# Antibody loop substitutions against a Bacillota glutathione S-transferase domain-containing protein

Target, a glutathione S-transferase domain-containing protein from Bacillota: MTKLELFYKDVCPYCQKVFRFIDKYNLRDKITFTNISSNPADKDRLIEVGGSVQVPCLFIDDKPMYESSDIIEYLKNNLVK

Starting antibody Fv, numbered sequentially along each chain: VH: QVQLVQSGAEVKKPGSSVKVSCKASGYTFLLYFMHWVRQAPGQGLEWMGWIDPEVGTTQYNEKFKGRVTITADKSTSTAYMELSSLRSEDTAVYYCARLGKNHFYWGQGTTVTVSS VL: DIQMTQSPSSLSASVGDRVTITCKASQNVYNLFAWYQQKPGKAPKSLISSATTLQSGVPSRFSGSGSGTDFTLTISSLQPEDFATYFCQQSYSFPITFGQGTKVEIK

Folding the sequences together gives this model.
């Protein structure tokens, strides 16, 4: 089972585009949501493992995918069939 | 590919308004924010704000808040920037730009000249 | 707001010279940073994204380095078409801000 973790922050318009897609297709129960605004350790993990502080970032089996448009396309192709 | 085509040059009097259009093609218009950036003669680039064309939300540079309005028309894939109460220091080239992968894709620019 | 300060403001160089332009951010912007080239009467052209990633169609004589607050654009062997103004930009936080520009002129 593919492990999906979406990193986001408070006040993040690009994160909101991904959330709207996730809610449109009822995907919330398939994705772990990690808010880097509320937990410094999660921000550090995003930077260390992901290579950038940029959000949204989707970890797919602990490998980073940046850019909301790429994340939406991945979710569409792999979870919305 | 990504193409942003802007409306033509404008000459305006102080106190008036200008509205610049930006027609987008070559990408999914609703998935990306549209930004506006201006450049006064001999000066650097100055970010004015963005719109999310999907839902119509905006954020403006505080420097321009109250004078700038950014809108989008989904049906024509066109963004607009309107600047009101024009002053001579608003003479500039105005660019629309789409942000992606940490850099902008730019329109060709629209020269706005404000003179009495 | 994050201030982006370029050095130098202008420089004169000959074809074949190695040119180095620096940009300093007033706060950590990580690698959310880009370099642009602009010729008179033209829109800016993206050269480098994410601090170090060369854009498609940009000659390999251009390179970007740095992260955090200190960034460098290098042109290894200046060509006649490289005489232009160069801008840095951060996209870490709003408002998005640009350096004041560096004009590269013929010596």
């Amino acid at each position: 089972m593919t492990k999906l973790e979406l990193f986001y922050k408070d006040v993040c318009p690009y994160c909101q585009k991904v959330f709207r897609f996730i809610d449109k297709y009822n995907l919330r129960d398939k994705i772990t949501f990690t808010n880097i605004s509320s937990n410094p350790a999660d921000k550090d993990r995003l930077i260390e493992v992901g290579g950038s502080v940029q959000v949204p970032c989707l970890f797919i089996d602990d490998k980073p995918m940046y850019e909301s448009s790429d994340i939406i396309e991945y979710l569409k192709n792999n979870l919305v069939k | 590919q990504v193409q942003l085509v802007q409306s033509g040059a404008e000459v305006k009097k102080p106190g008036s308004s200008v509205k610049v259009s930006c027609k987008a093609s070559g990408y999914t218009f609703l998935l990306y924010f549209m930004h506006w950036v201006r450049q006064a003669p001999g000066q650097g680039l100055e970010w004015m704000g963005w719109i999310d064309p999907e839902v119509g939300t905006t954020q403006y540079n505080e420097k321009f808040k109250g004078r700038v309005t950014i809108t989008a028309d989904k049906s024509t894939s066109t963004a607009y920037m309107e600047l009101s109460s024009l002053r001579s220091e608003d003479t500039a080239v105005y660019y629309c730009a789409r942000l992606g992968k940490n850099h902008f894709y730019w329109g060709q620019g629209t020269t706005v000249t404000v003179s009495s | 707001d994050i201030q982006m300060t370029q050095s130098p403001s202008s420089l004169s160089a000959s074809v074949g010279d190695r040119v180095t332009i620096t940009c300093k951010a007033s706060q950590n912007v990580y690698n959310l940073f880009a370099w642009y080239q602009q010729k008179p009467g033209k829109a800016p052209k993206s050269l480098i994204s994410s601090a170090t990633t060369l854009q498609s169609g940009v000659p390999s004589r251009f390179s970007g380095s740095g992260s955090g607050t200190d960034f460098t654009l290098t042109i290894s062997s200046l060509q006649p078409e490289d005489f232009a103004t160069y801008f840095c930009q951060q996209s870490y936080s709003f408002p998005i801000t640009f350096g004041q520009g560096t004009k590269v002129e013929i010596k």

All structures and effects on binding described here came from computation, not from experiment.

## The loops facing S69, Q54 and K17

The first mutant combined heavy Y32->E, heavy L99->Q and light Y30->L. Heavy Y32 had packed against and hydrogen-bonded to target S69, heavy L99 had grazed target Y14, and light Y30 had rested on target I47 and V53. The set was predicted to strongly disfavor complex formation. The mutant could not be placed reliably on the target. Losing two aromatic rings may have hurt, but no single substitution could be blamed.

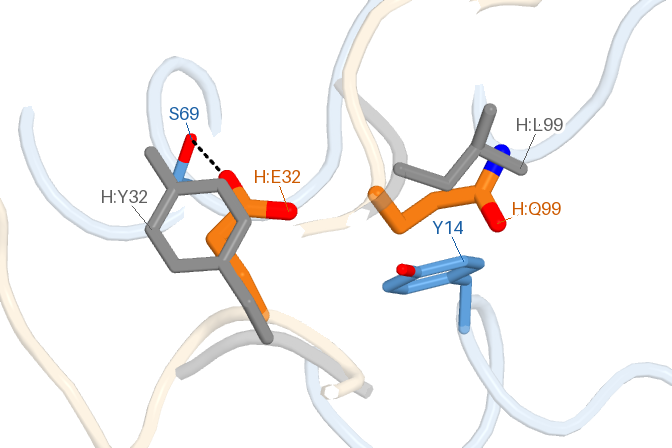
Heavy Y32->E and L99->Q near target Y14 and S69, with old side chains in gray, new ones in orange and target residues in blue. Dashes in these pictures mark polar contacts in a single prediction; some don't hold up in repeat predictions, and the text doesn't count them.

Light L32->F enlarged a CDR-L1 side chain that had lain against target Q54. Modeling suggested that, upon this substitution, the binder lost much of its affinity for the target. No dependable binding geometry emerged. A rigid ring may have been too bulky for the space leucine occupied.

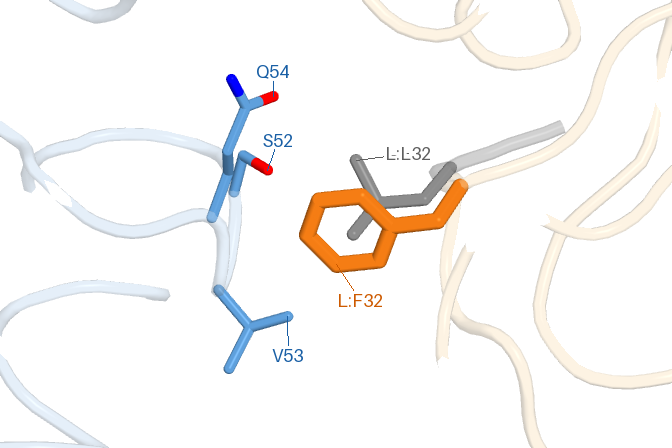
Light L32->F, overlaid on the parent's pose, beside target S52, V53 and Q54.

Next came heavy L30->M, D52->W and L99->Y. The backbone of heavy L30 had hydrogen-bonded to target K17, heavy D52 had formed salt bridges with target K17 and R20, and heavy L99 had just reached target Y14. Following these substitutions, the binder was expected to bind far more weakly. Its position on the target was uncertain. Tryptophan could not have kept the salt bridges, a plausible cost, though the other substitutions may also have contributed.

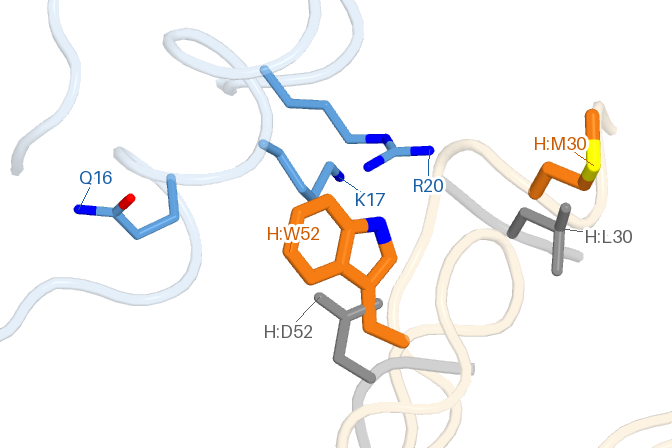
Heavy D52->W and L30->M near target Q16, K17 and R20.

Light L32->F, at the contact with target Q54, was then combined with heavy H103->R and light F94->D, where neither original residue had touched the target consistently. With these in place, the target was predicted to be engaged far worse than by the parent sequence. Again the model found no convincing complex. Light L32->F had done the same alone, so this said little about its companions.

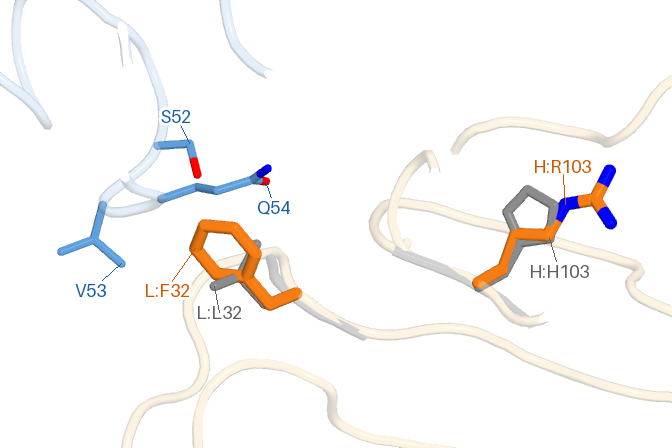
Light L32->F and heavy H103->R, overlaid on the parent's pose, with target S52, V53 and Q54.

Light L32->S put a small polar residue in place of the leucine against target Q54. Per the model, this probably lowered affinity sharply, and the bound arrangement was left unresolved. Since both a larger and a smaller residue had fared badly, the site seemed to need a nonpolar side chain of about leucine's size and shape.

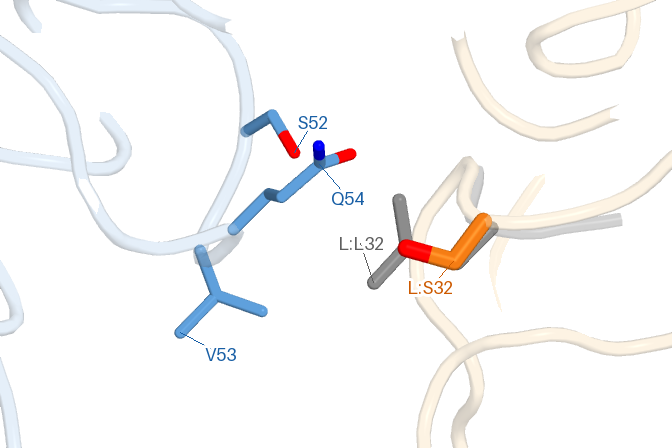
Light L32->S beside target S52, V53 and Q54.

## CDR-H2 and the K17/R20 patch

Another mutant carried heavy F33->M, heavy E54->L and light L32->E. Heavy F33 had covered target P13, Y14 and K17, heavy E54 had paired with the charges of target K17 and R20, and light L32 had leaned on target Q54. Our model estimated that the combination greatly diminished binding. It gave no trustworthy structure to inspect. An aromatic ring, an acid and a well-fitted leucine had all gone at once, and any of those losses could have mattered.

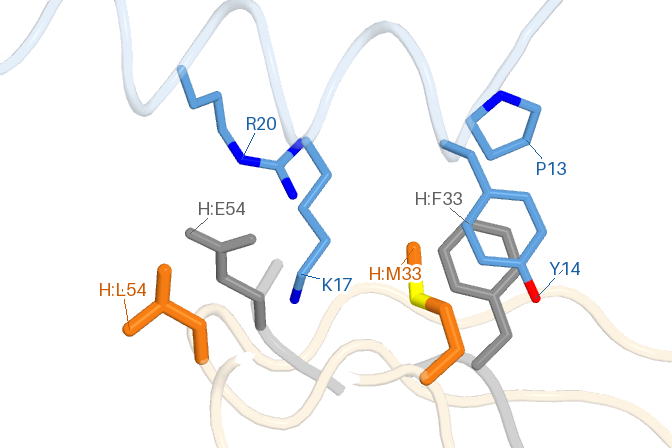
Heavy F33->M and E54->L near target P13, Y14, K17 and R20.

Heavy E54->Y, on its own, replaced the glutamate that had formed salt bridges with target K17 and R20. In the prediction, this heavily disfavored complex formation, and the antibody had no well-defined placement. Tyrosine can hydrogen-bond but normally carries no charge, so the likely lesson was that this basic patch needed an acidic partner here.

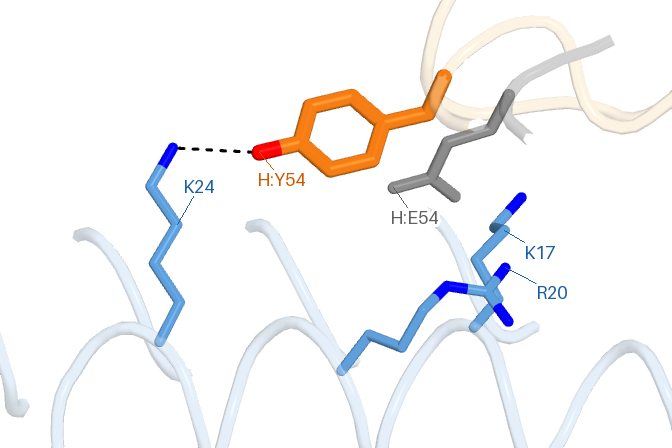
Heavy E54->Y near target K17, R20 and K24.

Heavy V55->A trimmed the neighboring residue, which had packed against target R20. Modeling suggested that the binder gained affinity for the target, and this mutant became the parent sequence. Alanine still touched R20, while new contacts appeared between heavy L31 and target E73 and between light F94 and target P13. Removing the branched side chain may have let the whole Fv settle more closely.

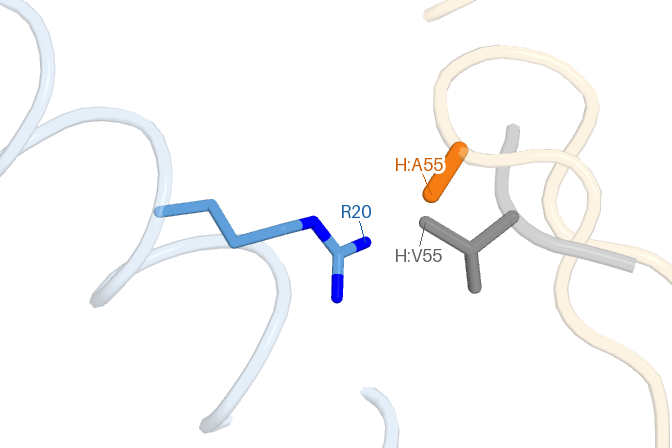
Heavy V55->A beside target R20.

## Around S52 and the helix bearing S69

Light N31->D changed an amide that had hydrogen-bonded to target S52 into an acid. Following this substitution, the binder was predicted to bind about as strongly as before, and the parent sequence stayed unchanged. Aspartate kept the hydrogen bond and added some packing against S52. The two residues are similar in shape and both accept hydrogen bonds, which probably made them interchangeable.

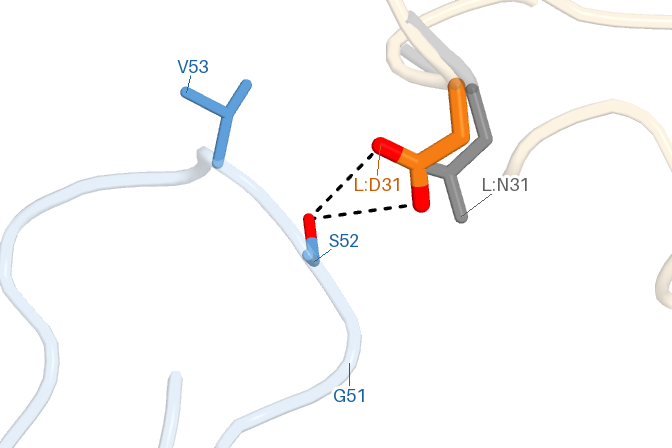
Light N31->D beside target G51, S52 and V53.

Heavy T57->S removed a methyl group from a CDR-H2 residue with no persistent target contact. With serine in place, the modeled binder engaged the target about as well as the parent sequence did, and the substitution was not adopted at this point. Serine also stayed clear of the target, which presumably explained the indifference.

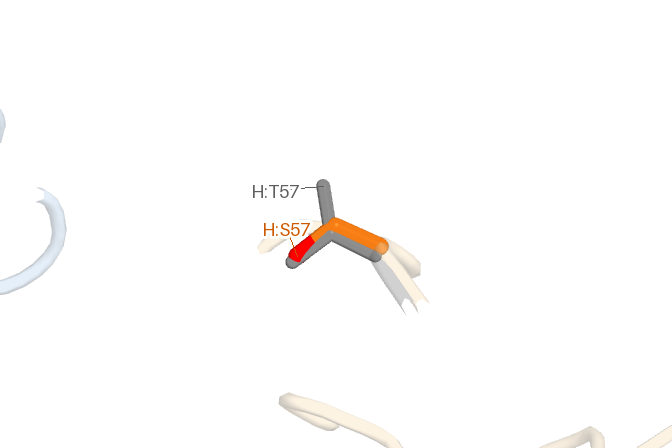
Heavy T57->S, with no target residue close enough to be drawn.

Heavy L30->F, L31->V and D52->G were made together. Heavy L30 had bonded to target K17 through its backbone, heavy L31 had lain along target S69, I72 and E73, and heavy D52 had bridged to target K17 and R20. Per the model, the trio probably reduced affinity a great deal. No credible docked arrangement remained. Both mutants lacking heavy D52 had now fared badly, consistent with a need for its charge, although neither changed it alone.

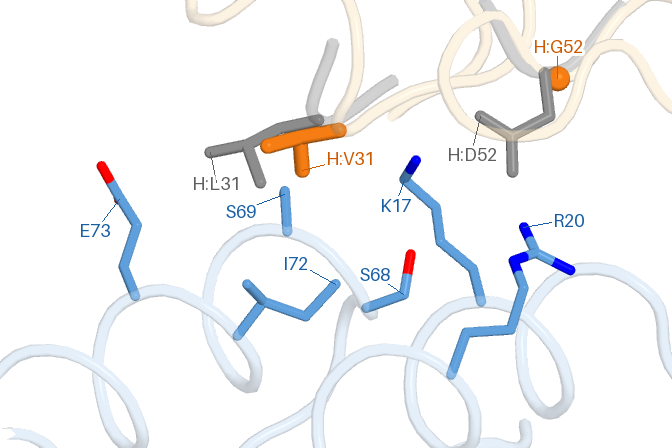
Heavy L31->V and D52->G, overlaid on the parent's pose, near target K17, R20, S69, I72 and E73.

The next mutant had heavy L31->W, Y32->W and W50->F. Heavy L31 had contacted target S69, I72 and E73, heavy Y32 had packed on S69 and hydrogen-bonded to it, and heavy W50 had sat against target P13. Our model estimated that these substitutions diminished binding severely. Yet heavy W31 kept the leucine's partners and reached target K76, heavy W32 still touched S69, and heavy F50 still met P13. The hydrogen bond to S69 was gone, but the contacts did not readily explain so large a drop.

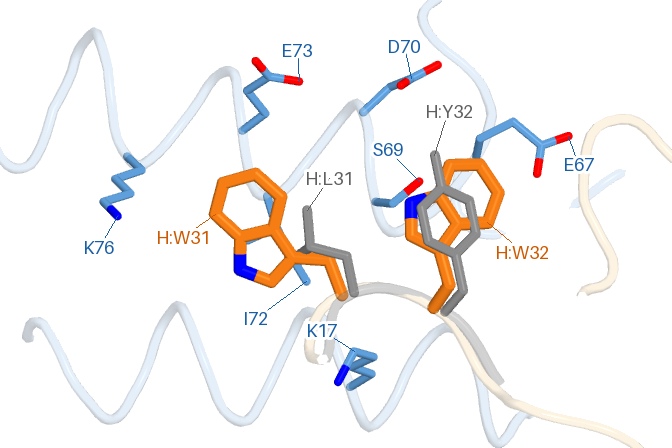
Heavy L31->W and Y32->W near target S69, D70, I72, E73 and K76.

## CDR-H3 and the neighboring loops

Heavy G100->Y was combined with heavy T57->S and light N31->D. Heavy G100 had only brushed target E67, heavy T57 had made no lasting contact, and light N31 had hydrogen-bonded to target S52. The combination was predicted to strongly favor complex formation, and all three substitutions entered the parent sequence.

Heavy Y100 packed against target E67 and D70 and hydrogen-bonded to D70. Light D31 kept the bond to S52, and heavy S57 remained out of contact. Because those two substitutions had each been neutral alone, the tyrosine most likely supplied the gain. Its ring could fill space that glycine left empty, and a hydroxyl is a natural partner for a carboxylate.

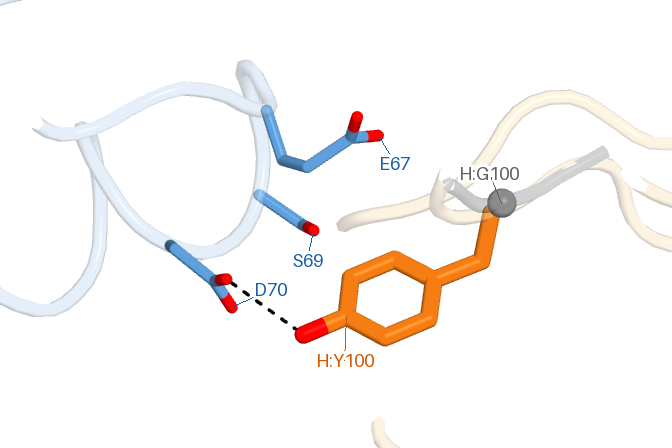
Heavy G100->Y beside target E67, S69 and D70.

Heavy F33->L replaced the ring that had spanned target P13, Y14 and K17. Modeling suggested that the binder lost affinity, so the parent sequence was kept. Leucine held on to P13 and Y14 but no longer reached K17. Contacts gained elsewhere, heavy L31 with target S69 and light Y30 with target I47, did not compensate. The broad phenyl ring probably covered this surface better, including the nonpolar stem of the lysine.

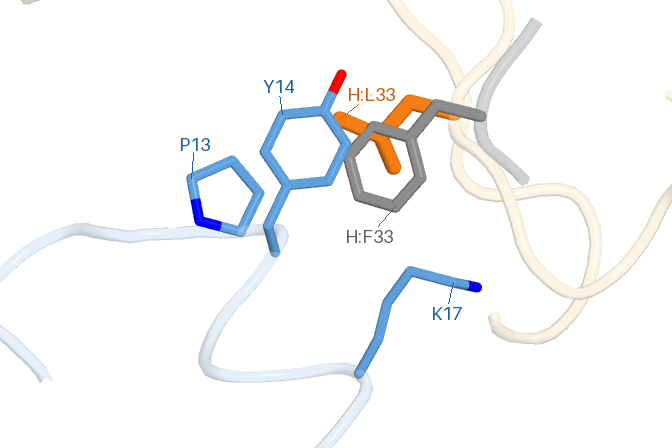
Heavy F33->L against target P13, Y14 and K17.

Heavy L31->I, Y32->F and Y100->V followed. Heavy L31 had touched target I72 and E73, heavy Y32 now only packed against target S69, and heavy Y100 had engaged target E67 and D70. After these substitutions, the binder was expected to bind much more weakly. Heavy I31 traded I72 for S69, heavy F32 stayed on S69, and light Y30 picked up target I47. Heavy V100 scarcely reached E67 and lost D70 altogether. That fit an important role for the tyrosine, though the CDR-H1 changes may have shared the blame.

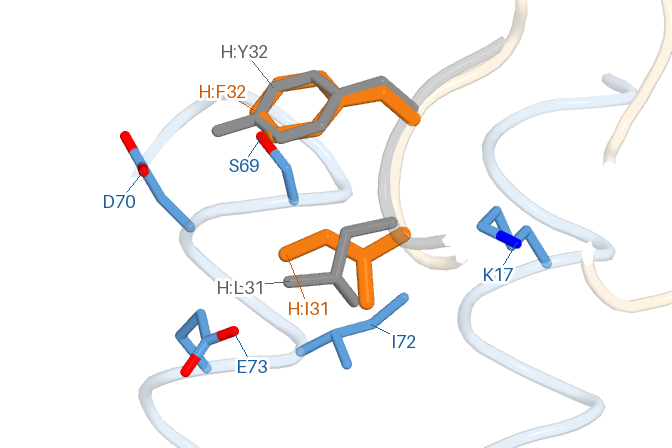
Heavy L31->I and Y32->F near target K17, S69, D70, I72 and E73.

Heavy L31->S, heavy N102->D and light Y92->I altered three loops. Heavy L31 had rested on target I72 and E73, heavy N102 had hydrogen-bonded to target Q54, and light Y92 had packed against target V53. With these in place, predicted engagement was far worse than for the parent sequence.

Heavy S31 only skimmed target K17 and S69, heavy D102 lost the bond to Q54, and light I92 left V53, making a backbone hydrogen bond to target K9 instead. Heavy F33 also lost its packing on K17, and heavy Y100 its packing on target D70, despite new contacts elsewhere with target Y14, I47 and S52. The interface seemed to have shifted, and the cost could not be assigned to one substitution.

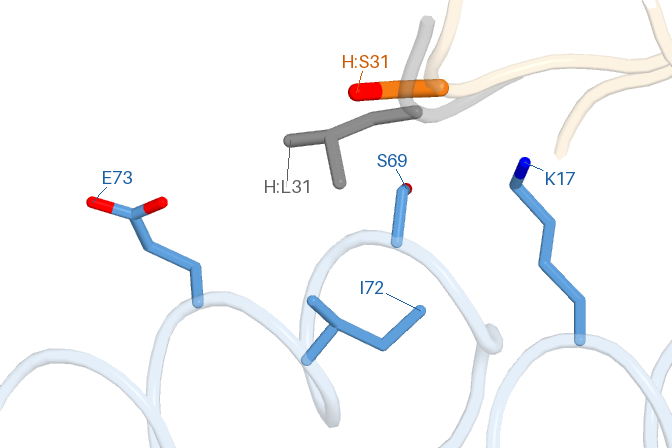
Heavy L31->S near target K17, S69, I72 and E73.

## The interface as a whole

The best design carried heavy V55->A, T57->S and G100->Y plus light N31->D. It was predicted to bind far better than the starting antibody, with a confidently modeled interface.

Its sequence: VH: QVQLVQSGAEVKKPGSSVKVSCKASGYTFLLYFMHWVRQAPGQGLEWMGWIDPEAGSTQYNEKFKGRVTITADKSTSTAYMELSSLRSEDTAVYYCARLYKNHFYWGQGTTVTVSS VL: DIQMTQSPSSLSASVGDRVTITCKASQNVYDLFAWYQQKPGKAPKSLISSATTLQSGVPSRFSGSGSGTDFTLTISSLQPEDFATYFCQQSYSFPITFGQGTKVEIK

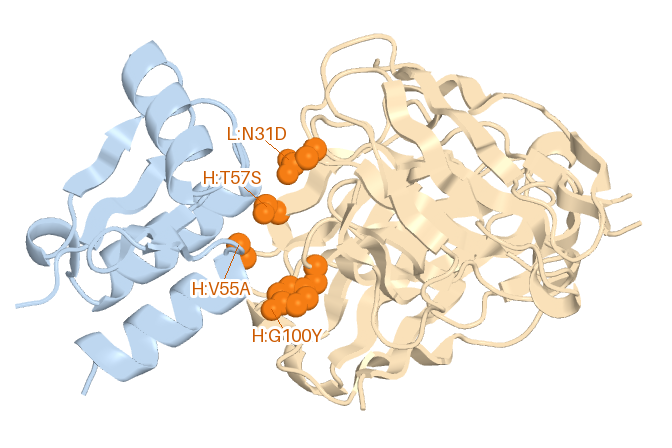
The final complex, with the target in pale blue, the binder in pale orange and side chains that differ from the start as orange spheres.

Against this target, the predictions favored acids facing K17 and R20, shown directly for heavy E54 and suggested for heavy D52, with a small alanine beside them at heavy 55. They favored phenylalanine at heavy 33 across target P13, Y14 and K17, and leucine at light 32 against target V53 and Q54. The largest gain came with tyrosine at heavy 100, covering target E67 and hydrogen-bonding to D70.

Heavy L31 on target I72 and E73, heavy Y32 on S69, heavy W50 on P13, heavy N102 on Q54, and light Y30 and Y92 on V53 also looked worth keeping, although they were only changed in combinations. Light 31 accepted asparagine or aspartate, and heavy 57 threonine or serine.

The predictions argued against removing the CDR-H2 charges, resizing light L32, shrinking heavy F33 or replacing several established contacts at once. They favored preserving those contacts and adding a side chain where the binder had barely reached the target.